# Shaping a minibinder against a transposase

Our target is a transposase from Alphaproteobacteria, or possibly one domain of it.

Here is its sequence: MLRRLLAQRLAQIERQVARVEATMHALVASDAEPVARLDILVSIPGISIASATALLADMPELGAITGKEAAALAGLAPMSRQSGQWQGQERIQGGRRAVRQALFMPTLCAIQHKSAARAKFEDLVQAGKPRKVAVTAVMRKLIVLANALLRDRLKWAPEPA

And here is our starting design, an 83-residue minibinder: MRRRRRRQRRLRRYIKRALRRVLGKGDPRLEKILEYAFFMFLHGGGSLEEAVEIVADVFDLSPEEEEVLRRAAEIVEEELRRE

A model of the two together, with the target as the first chain:
Amino acid sequence: MLRRLLAQRLAQIERQVARVEATMHALVASDAEPVARLDILVSIPGISIASATALLADMPELGAITGKEAAALAGLAPMSRQSGQWQGQERIQGGRRAVRQALFMPTLCAIQHKSAARAKFEDLVQAGKPRKVAVTAVMRKLIVLANALLRDRLKWAPEPA
Amino acid sequence: MRRRRRRQRRLRRYIKRALRRVLGKGDPRLEKILEYAFFMFLHGGGSLEEAVEIVADVFDLSPEEEEVLRRAAEIVEEELRRE
Repeated sequence: MLRRLLAQRLAQIERQVARVEATMHALVASDAEPVARLDILVSIPGISIASATALLADMPELGAITGKEAAALAGLAPMSRQSGQWQGQERIQGGRRAVRQALFMPTLCAIQHKSAARAKFEDLVQAGKPRKVAVTAVMRKLIVLANALLRDRLKWAPEPA
Repeated sequence: MRRRRRRQRRLRRYIKRALRRVLGKGDPRLEKILEYAFFMFLHGGGSLEEAVEIVADVFDLSPEEEEVLRRAAEIVEEELRRE
């Protein structure tokens, strides 16, 4: 009984997710440029339609800015103050919470598998960095990559070994 | 594939139960965030406490929400150990 109820709830949630995704896709498809941008983002391993849609909705300037600006807007820029004249304002800038949250699961997928992202994560941890710093660094690389691909209108391809 | 899917369903069940115990009600948002913490814990190395700290920062949780996750995570971890 409980297992059947859980299966029914999961199926309901899956249908709700599918409906939301279809609505998002229909809204994006009203303009051919957003469809092309969605296709580029989804090409990145670990980025789902839901994640890509959230990125485009919450950072529409993605692809038209620098990688540094994209990282900063996502709240993923390094927290150190280079000049030193500020007074506590340069703590973790909140950035766009929805963008940062949309990047998290793709980041975990990237570090789970053998990849450049996993190698970077492991290198930072071996160098003594907290895992939070290593995760943030991979998230930053991912948004910088997404920005570059949208800027250049290129789908993702694996880097040469 | 069937084995991985079965483990994920069991994890989600434990998470839902643990959060209901700690909060007195369901919270699908926190359930998902705690699932992410366990994904980080199981695949990223380190401690479960560290994984909770990471998701609390990423998802901008309040100190109260983070404590809820920490307590729920302990309950789930205990359930996983028994199996």

The target's site is built from helices. It offers hydrophobic side chains, including F104, M105, L108, I111, F121, V135 and M139, along with polar Q101 and Q112 and positively charged R97, R100, R131 and K132. The binder meets it mainly with helices 2 and 3.

Every structure and binding effect you will see is computed, not measured. Each variant is made from the best design so far, and its mutations carry forward only when I say so.

## Helix 4 and the contact helices

We begin with E to R at position 66, in helix 4, where the glutamate has no lasting contact with the target. In the prediction, this seems to hurt binding. The arginine makes no lasting contact either. Elsewhere, binder D57 and D60 gain salt bridges to target K132 and R100, so the contacts don't explain the decline.

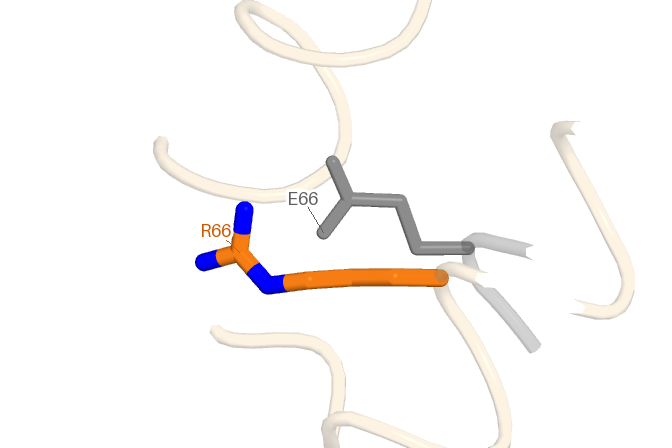
E to R at position 66, with the old side chain gray and the new one orange; target residues, blue in close-ups, are too distant to appear here. Each close-up shows one of several predicted models, with close polar atoms joined by dashes; the description keeps to bonds found in a majority of the models.

Next is V to F at position 58, in helix 3. The valine rests against target F104 and M139, with a backbone hydrogen bond to R100. Versus the best design so far, this variant is predicted to be the stronger binder, and we keep it. The ring retains both hydrophobic partners and adds target I92 and V135, while the backbone bond moves to Q101 and binder D57 pairs with target K132. The larger side chain probably fills hydrophobic space that valine leaves open.

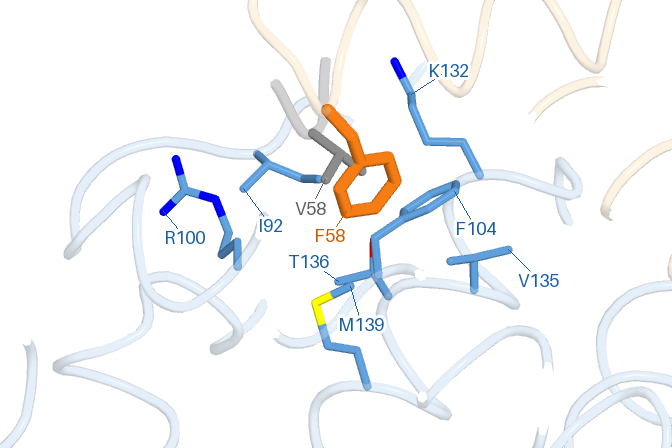
V to F at position 58, among target I92, F104, V135 and M139.

Now take Y to Q at position 36, G to L at 44 and V to T at 55. The tyrosine lies on target F104 and M105, the glycine makes a backbone hydrogen bond to R131, and the valine touches F104. Together these mutations increase predicted affinity, so all three stay. Binder Q36 and T55 keep the old partners, while L44 reaches target I111 and F121. Binder F39 gains target C109, though binder M40 loses F121, R131 and V135. The leucine's hydrophobic packing is a tempting explanation, but no variant isolates it.

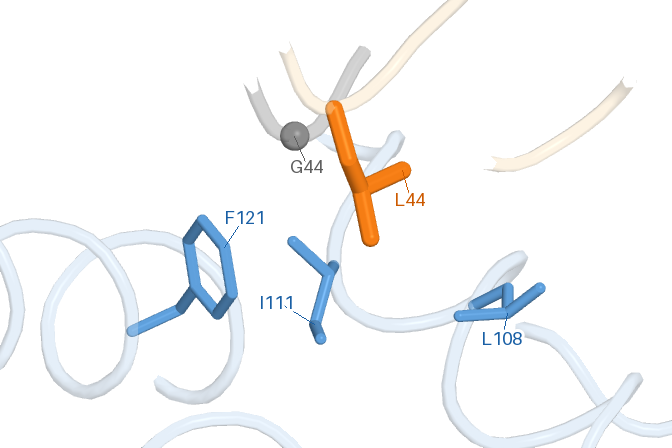
G to L at position 44, beside target L108, I111 and F121.

What about Q to P at position 36, where the glutamine touches target F104 and M105? Carrying proline, the binder is expected to bind about as well as before, and we stay with glutamine. The proline loses target M105 but holds F104, which binder M40 now touches too. Proline often disrupts helices, yet this position appears tolerant.

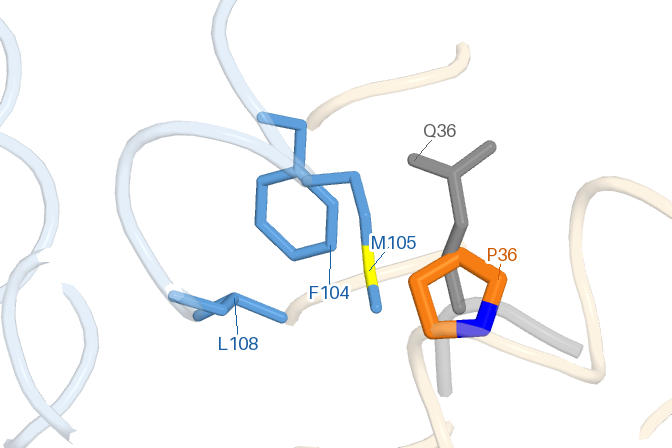
Q to P at position 36, near target F104, M105 and L108.

## Helix 3 and the surrounding surface

Consider E to R at position 53, a helix 3 residue with no steady partner on the target. As modelled, the mutation seems neutral, and we leave it behind. The arginine finds no partner either, which may be why reversing the charge matters so little.

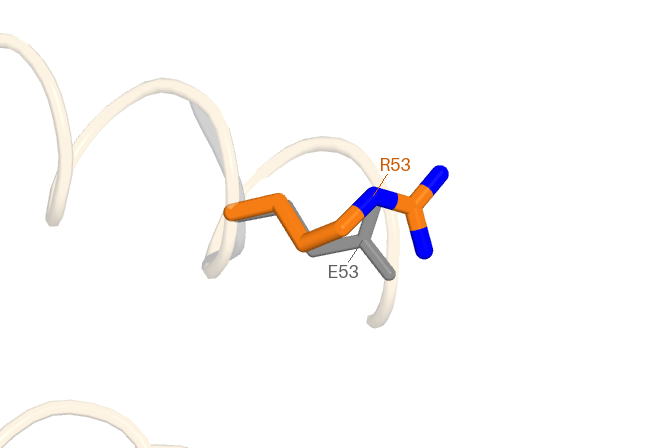
E to R at position 53, with no target residue close enough to draw.

Here we combine F to Y at position 39, I to F at 54, F to E at 58 and F to L at 59. Binder F39 covers target M105, L108, C109 and Q112, and I54 leans on target R131 and K132. Binder F58 occupies its hydrophobic patch, and F59 touches target Q101 and F104. Versus the best design so far, this variant is predicted to be far weaker. Binder Y39 hydrogen-bonds to target Q112, and F54 trades target R131 for F104 and V135. Binder E58 forms a salt bridge to target R100 but gives up I92, V135 and M139, while L59 loses target F104. Putting charge into a hydrophobic patch is a likely cost, though the other mutations may contribute.

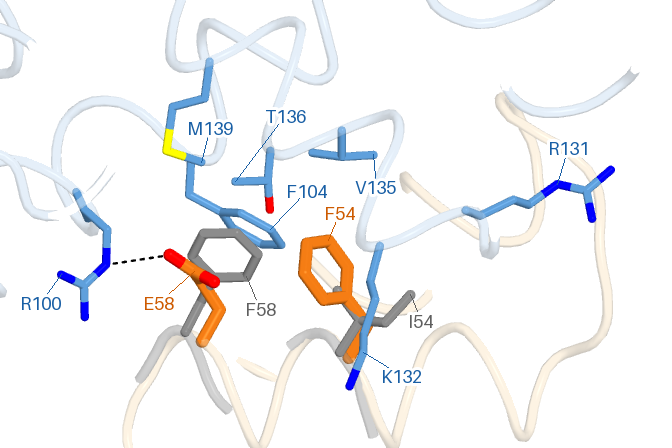
F to E at position 58 and I to F at 54, with target R100, F104, K132 and V135.

Next come I to V at position 15, K to A at 16, K to E at 32 and D to E at 60. Only the aspartate, in a loop, engages the target, through a salt bridge to R97. These changes leave computed affinity about where it was, and none is kept. The longer E60 pairs with both target R97 and R100, while the others stay out of contact. An added salt bridge apparently guarantees nothing.

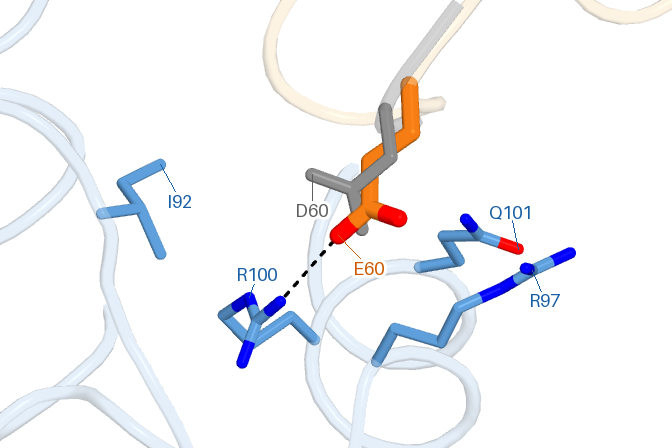
D to E at position 60, near target R97 and R100.

Now pair D to E at position 60 with G to K at 45 and F to R at 58. The aspartate pairs with target R97, the loop glycine grazes R131, and the phenylalanine contacts I92, F104, V135 and M139. Carrying these mutations, the binder is predicted to be weaker. Binder E60 again bridges both arginines, K45 only brushes target R131, and L44 loses target F121. Binder R58 hydrogen-bonds to target T136, but loses I92 and V135 and sits close to R100. Lost packing and charge repulsion are plausible causes, as is replacing the glycine.

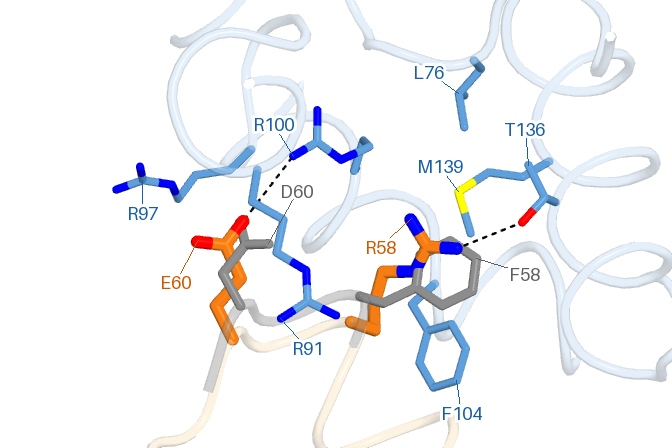
F to R at position 58 and D to E at 60, with target R97, R100, F104 and T136.

## Across the binding face, and out to helix 1

Take L to Q at position 44, E to W at 50 and F to H at 58. The leucine touches target I111 and F121, the glutamate lies against R131, and the phenylalanine fills the patch around V135. In the prediction, this seems to hurt binding badly. The variant cannot be placed reliably on the target, so we have no new contacts to read. Making two hydrophobic contact residues more polar may be responsible, but so may the bulky tryptophan.

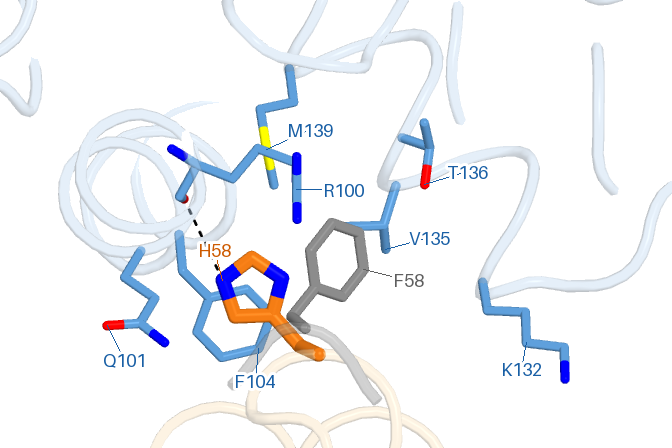
F to H at position 58, with target F104, V135 and M139.

Our next variant has F to M at position 39, L to T at 44, E to Y at 50 and F to M at 59. In that order, the old residues touch the target around L108, at I111 and F121, at R131, and at Q101 and F104. Against the best design so far, it is modelled as a much weaker binder. Binder M39 keeps only target M105, whereas the other three retain their partners. Losing the broad ring at 39 is my leading suspect, although an unchanged partner need not mean an equally snug fit.

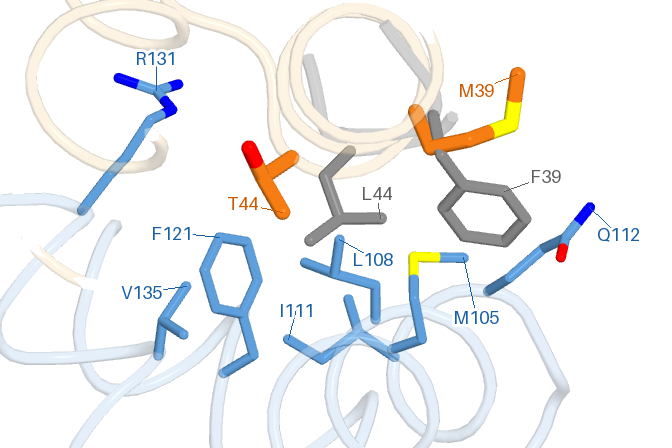
L to T at position 44 and F to M at 39, with target M105, L108, I111 and F121.

Now we try I to V at position 15 alone, in helix 1, where the isoleucine has no steady target contact. The mutation does not appreciably alter predicted affinity, so isoleucine stays. Valine also sits off the interface, where a slightly smaller side chain probably matters little.

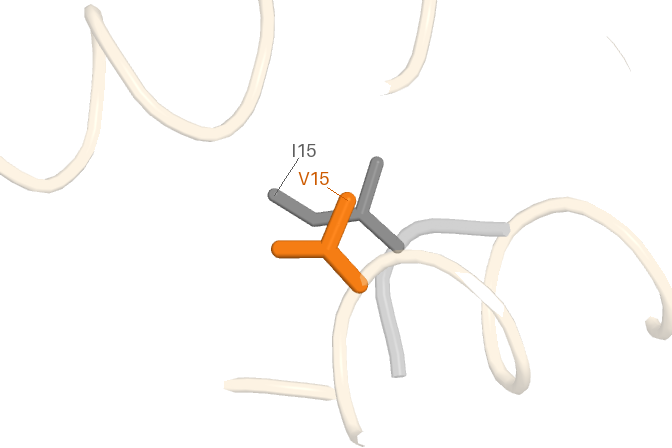
I to V at position 15, with no target residue in drawing range.

Consider F to I at position 39, I to D at 54, D to L at 57 and D to E at 60. The phenylalanine spans target M105, L108, C109 and Q112, and the isoleucine touches R131 and K132. Binder D57 forms salt bridges with target R91 and K132, and D60 with target R97. With these mutations, the binder is expected to be far weaker. Binder I39 loses target C109 and Q112, D54 loses target R131, and L57 cannot form salt bridges. These combined losses probably outweigh the bridge that E60 adds to target R100.

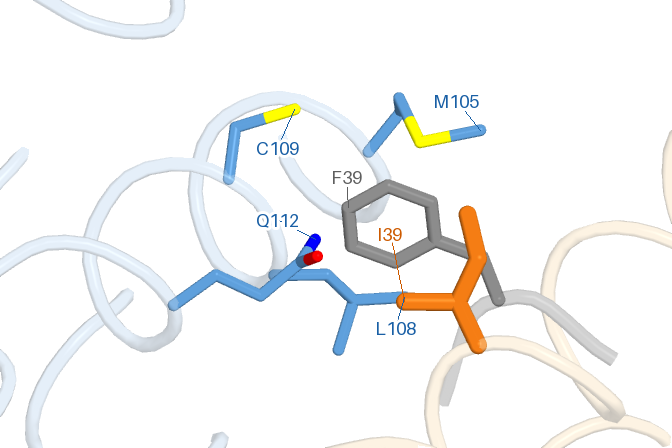
F to I at position 39, facing target M105, L108, C109 and Q112.

## Helix 2 and its neighbours

What happens with only F to Y at position 39, the ring lying across target M105, L108, C109 and Q112? The computed effect on binding seems neutral, and we retain phenylalanine. Tyrosine preserves the hydrophobic contacts and hydrogen-bonds to target Q112. Either ring appears to suit this surface, which suggests that the earlier tyrosine-containing variant suffers from its other mutations.

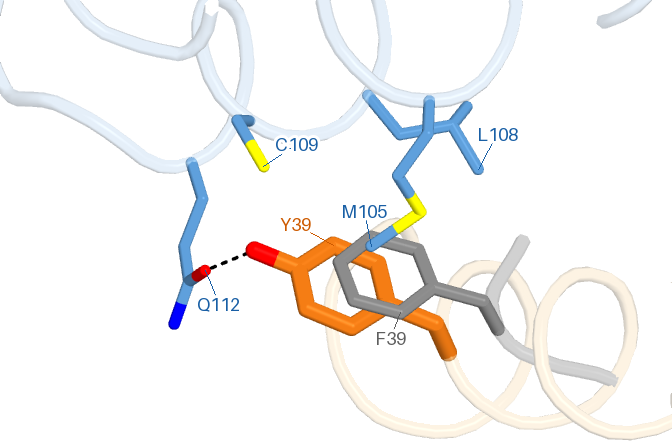
F to Y at position 39, facing target M105, L108, C109 and Q112.

Next we have M to V at position 40, H to F at 43, G to L at 46 and F to M at 58. The methionine touches target L108, the histidine meets Q112, the glycine skims R131, and the phenylalanine occupies its usual patch. Versus the best design so far, this variant is predicted to bind much more weakly. Binder V40 adds target F104, F43 keeps target Q112, and L46 settles against target R131, which binder E50 and I54 both lose. Binder M58 misses target I92 and V135. Poorer filling of the patch and rearrangement around R131 could both contribute.

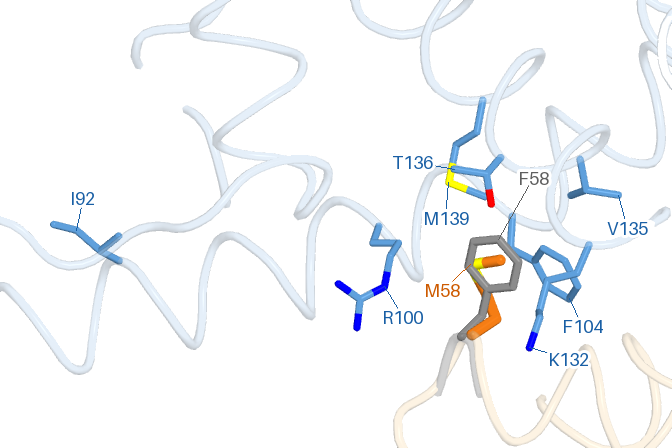
F to M at position 58, among target I92, F104, V135 and M139.

Now take E to Y at position 35, F to Y at 41, E to R at 53 and D to E at 60. Only the aspartate has a steady partner, target R97. These mutations increase predicted affinity, and we keep all four. Binder E60 bridges target R97 and R100, Y35 just brushes target M105, and Y41 and R53 make no lasting contact. Remember that R53 is neutral alone and E60 appears in a neutral combination, so the contacts don't settle where the gain comes from.

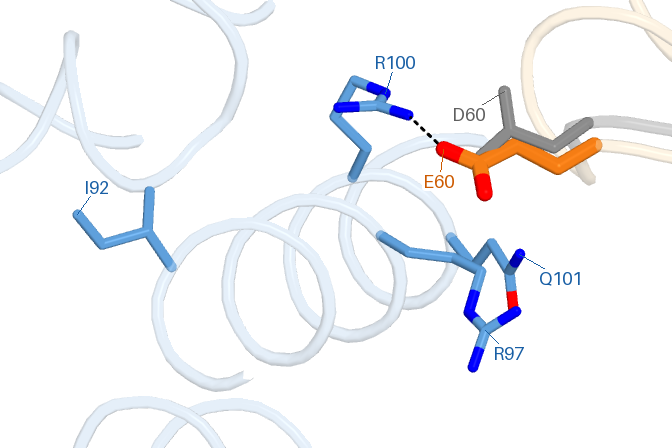
D to E at position 60, with target I92, R97, R100 and Q101.

## The end of helix 3, the outer helices and the loops

Here are R to Q at position 4, E to Q at 50, F to T at 58 and F to Y at 59. The arginine grazes target Q112, and the glutamate now forms a salt bridge with R131. Between them, the phenylalanines cover target Q101, F104, V135 and M139. As modelled, this seems to hurt binding severely. No trustworthy bound arrangement emerges, so I can only suggest that losing the ring at 58 and the charge at 50 plays a part.

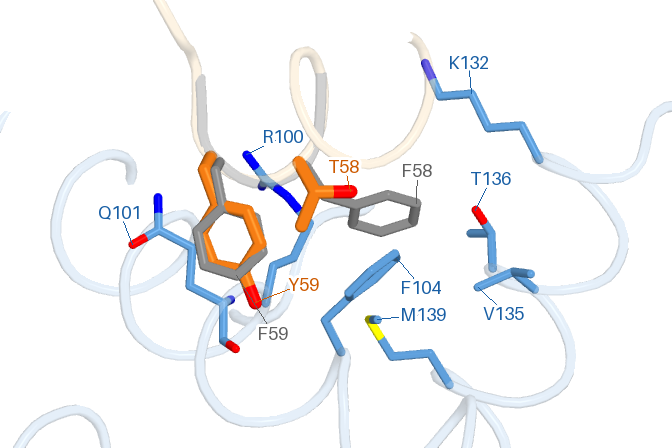
F to T at position 58 and F to Y at 59, laid onto the earlier design's pose beside target Q101, F104, V135 and M139.

Then come Q to R at position 8, K to R at 25 and A to G at 73, in helix 1, a loop and helix 4. None of the old residues steadily touches the target. Compared with the best design so far, this variant is predicted to bind about equally well, and we set it aside. The new residues also stay clear of the target, which probably explains it.

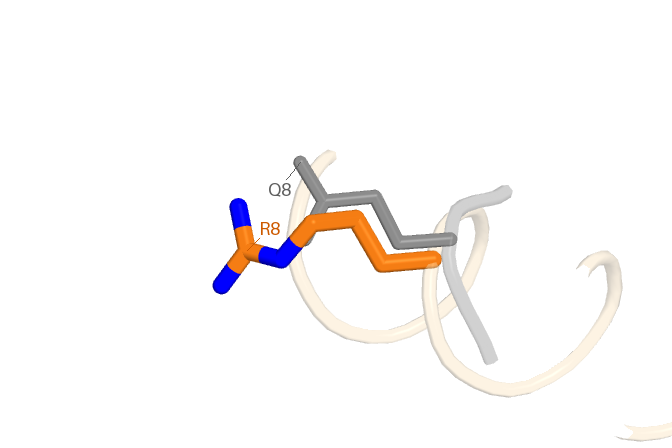
Q to R at position 8, with no target residue near enough to show.

Consider G to V at position 45, the loop glycine that grazes target R131. The mutation decreases predicted affinity, so glycine stays. The valine rests against target R131, while binder L44 exchanges target F121 for L108 and Q112. That same F121 contact disappears in the variant with lysine at 45, so glycine may allow a turn that seats the leucine.

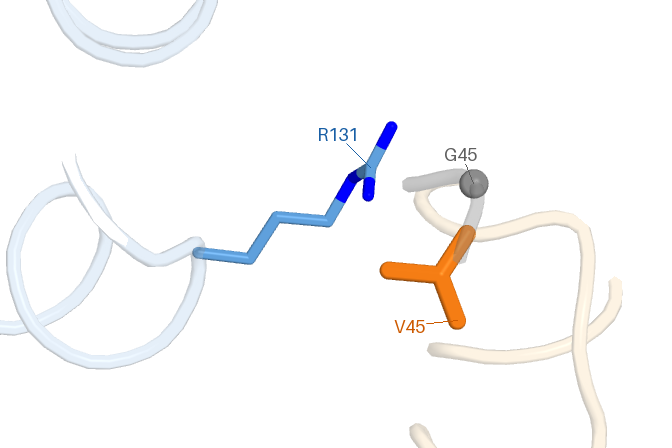
G to V at position 45, beside target R131.

## The whole interface

The best design overall carries Y35, Q36, Y41, L44, R53, T55, F58 and E60. It is predicted to bind far better than the start, with a confidently modelled interface.

Here is its sequence: MRRRRRRQRRLRRYIKRALRRVLGKGDPRLEKILYQAFFMYLHLGGSLEEAVRITADFFELSPEEEEVLRRAAEIVEEELRRE

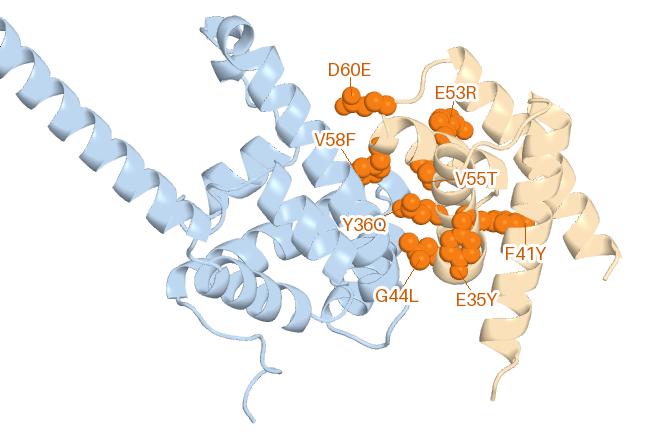
The whole complex, with the target pale blue, the binder pale orange and side chains that differ from the start as orange spheres.

So what does this target want? The predictions favor a large hydrophobic ring at binder position 58, against target F104, V135 and M139; phenylalanine there is the only gain traced to a single mutation. At binder 39, they accept phenylalanine or tyrosine across target M105, L108 and C109. With less certainty, because the mutations come in groups, they favor leucine at 44 against target I111 and F121, isoleucine at 54 and phenylalanine at 59.

Around that core, the favored design places acidic residues at 50, 57 and 60, facing target R131, K132, and R97 with R100, and it keeps glycine at 45. The predictions argue against replacing that glycine, removing the ring at 39, or putting a small, polar or charged residue at 58, even when it offers a new salt bridge.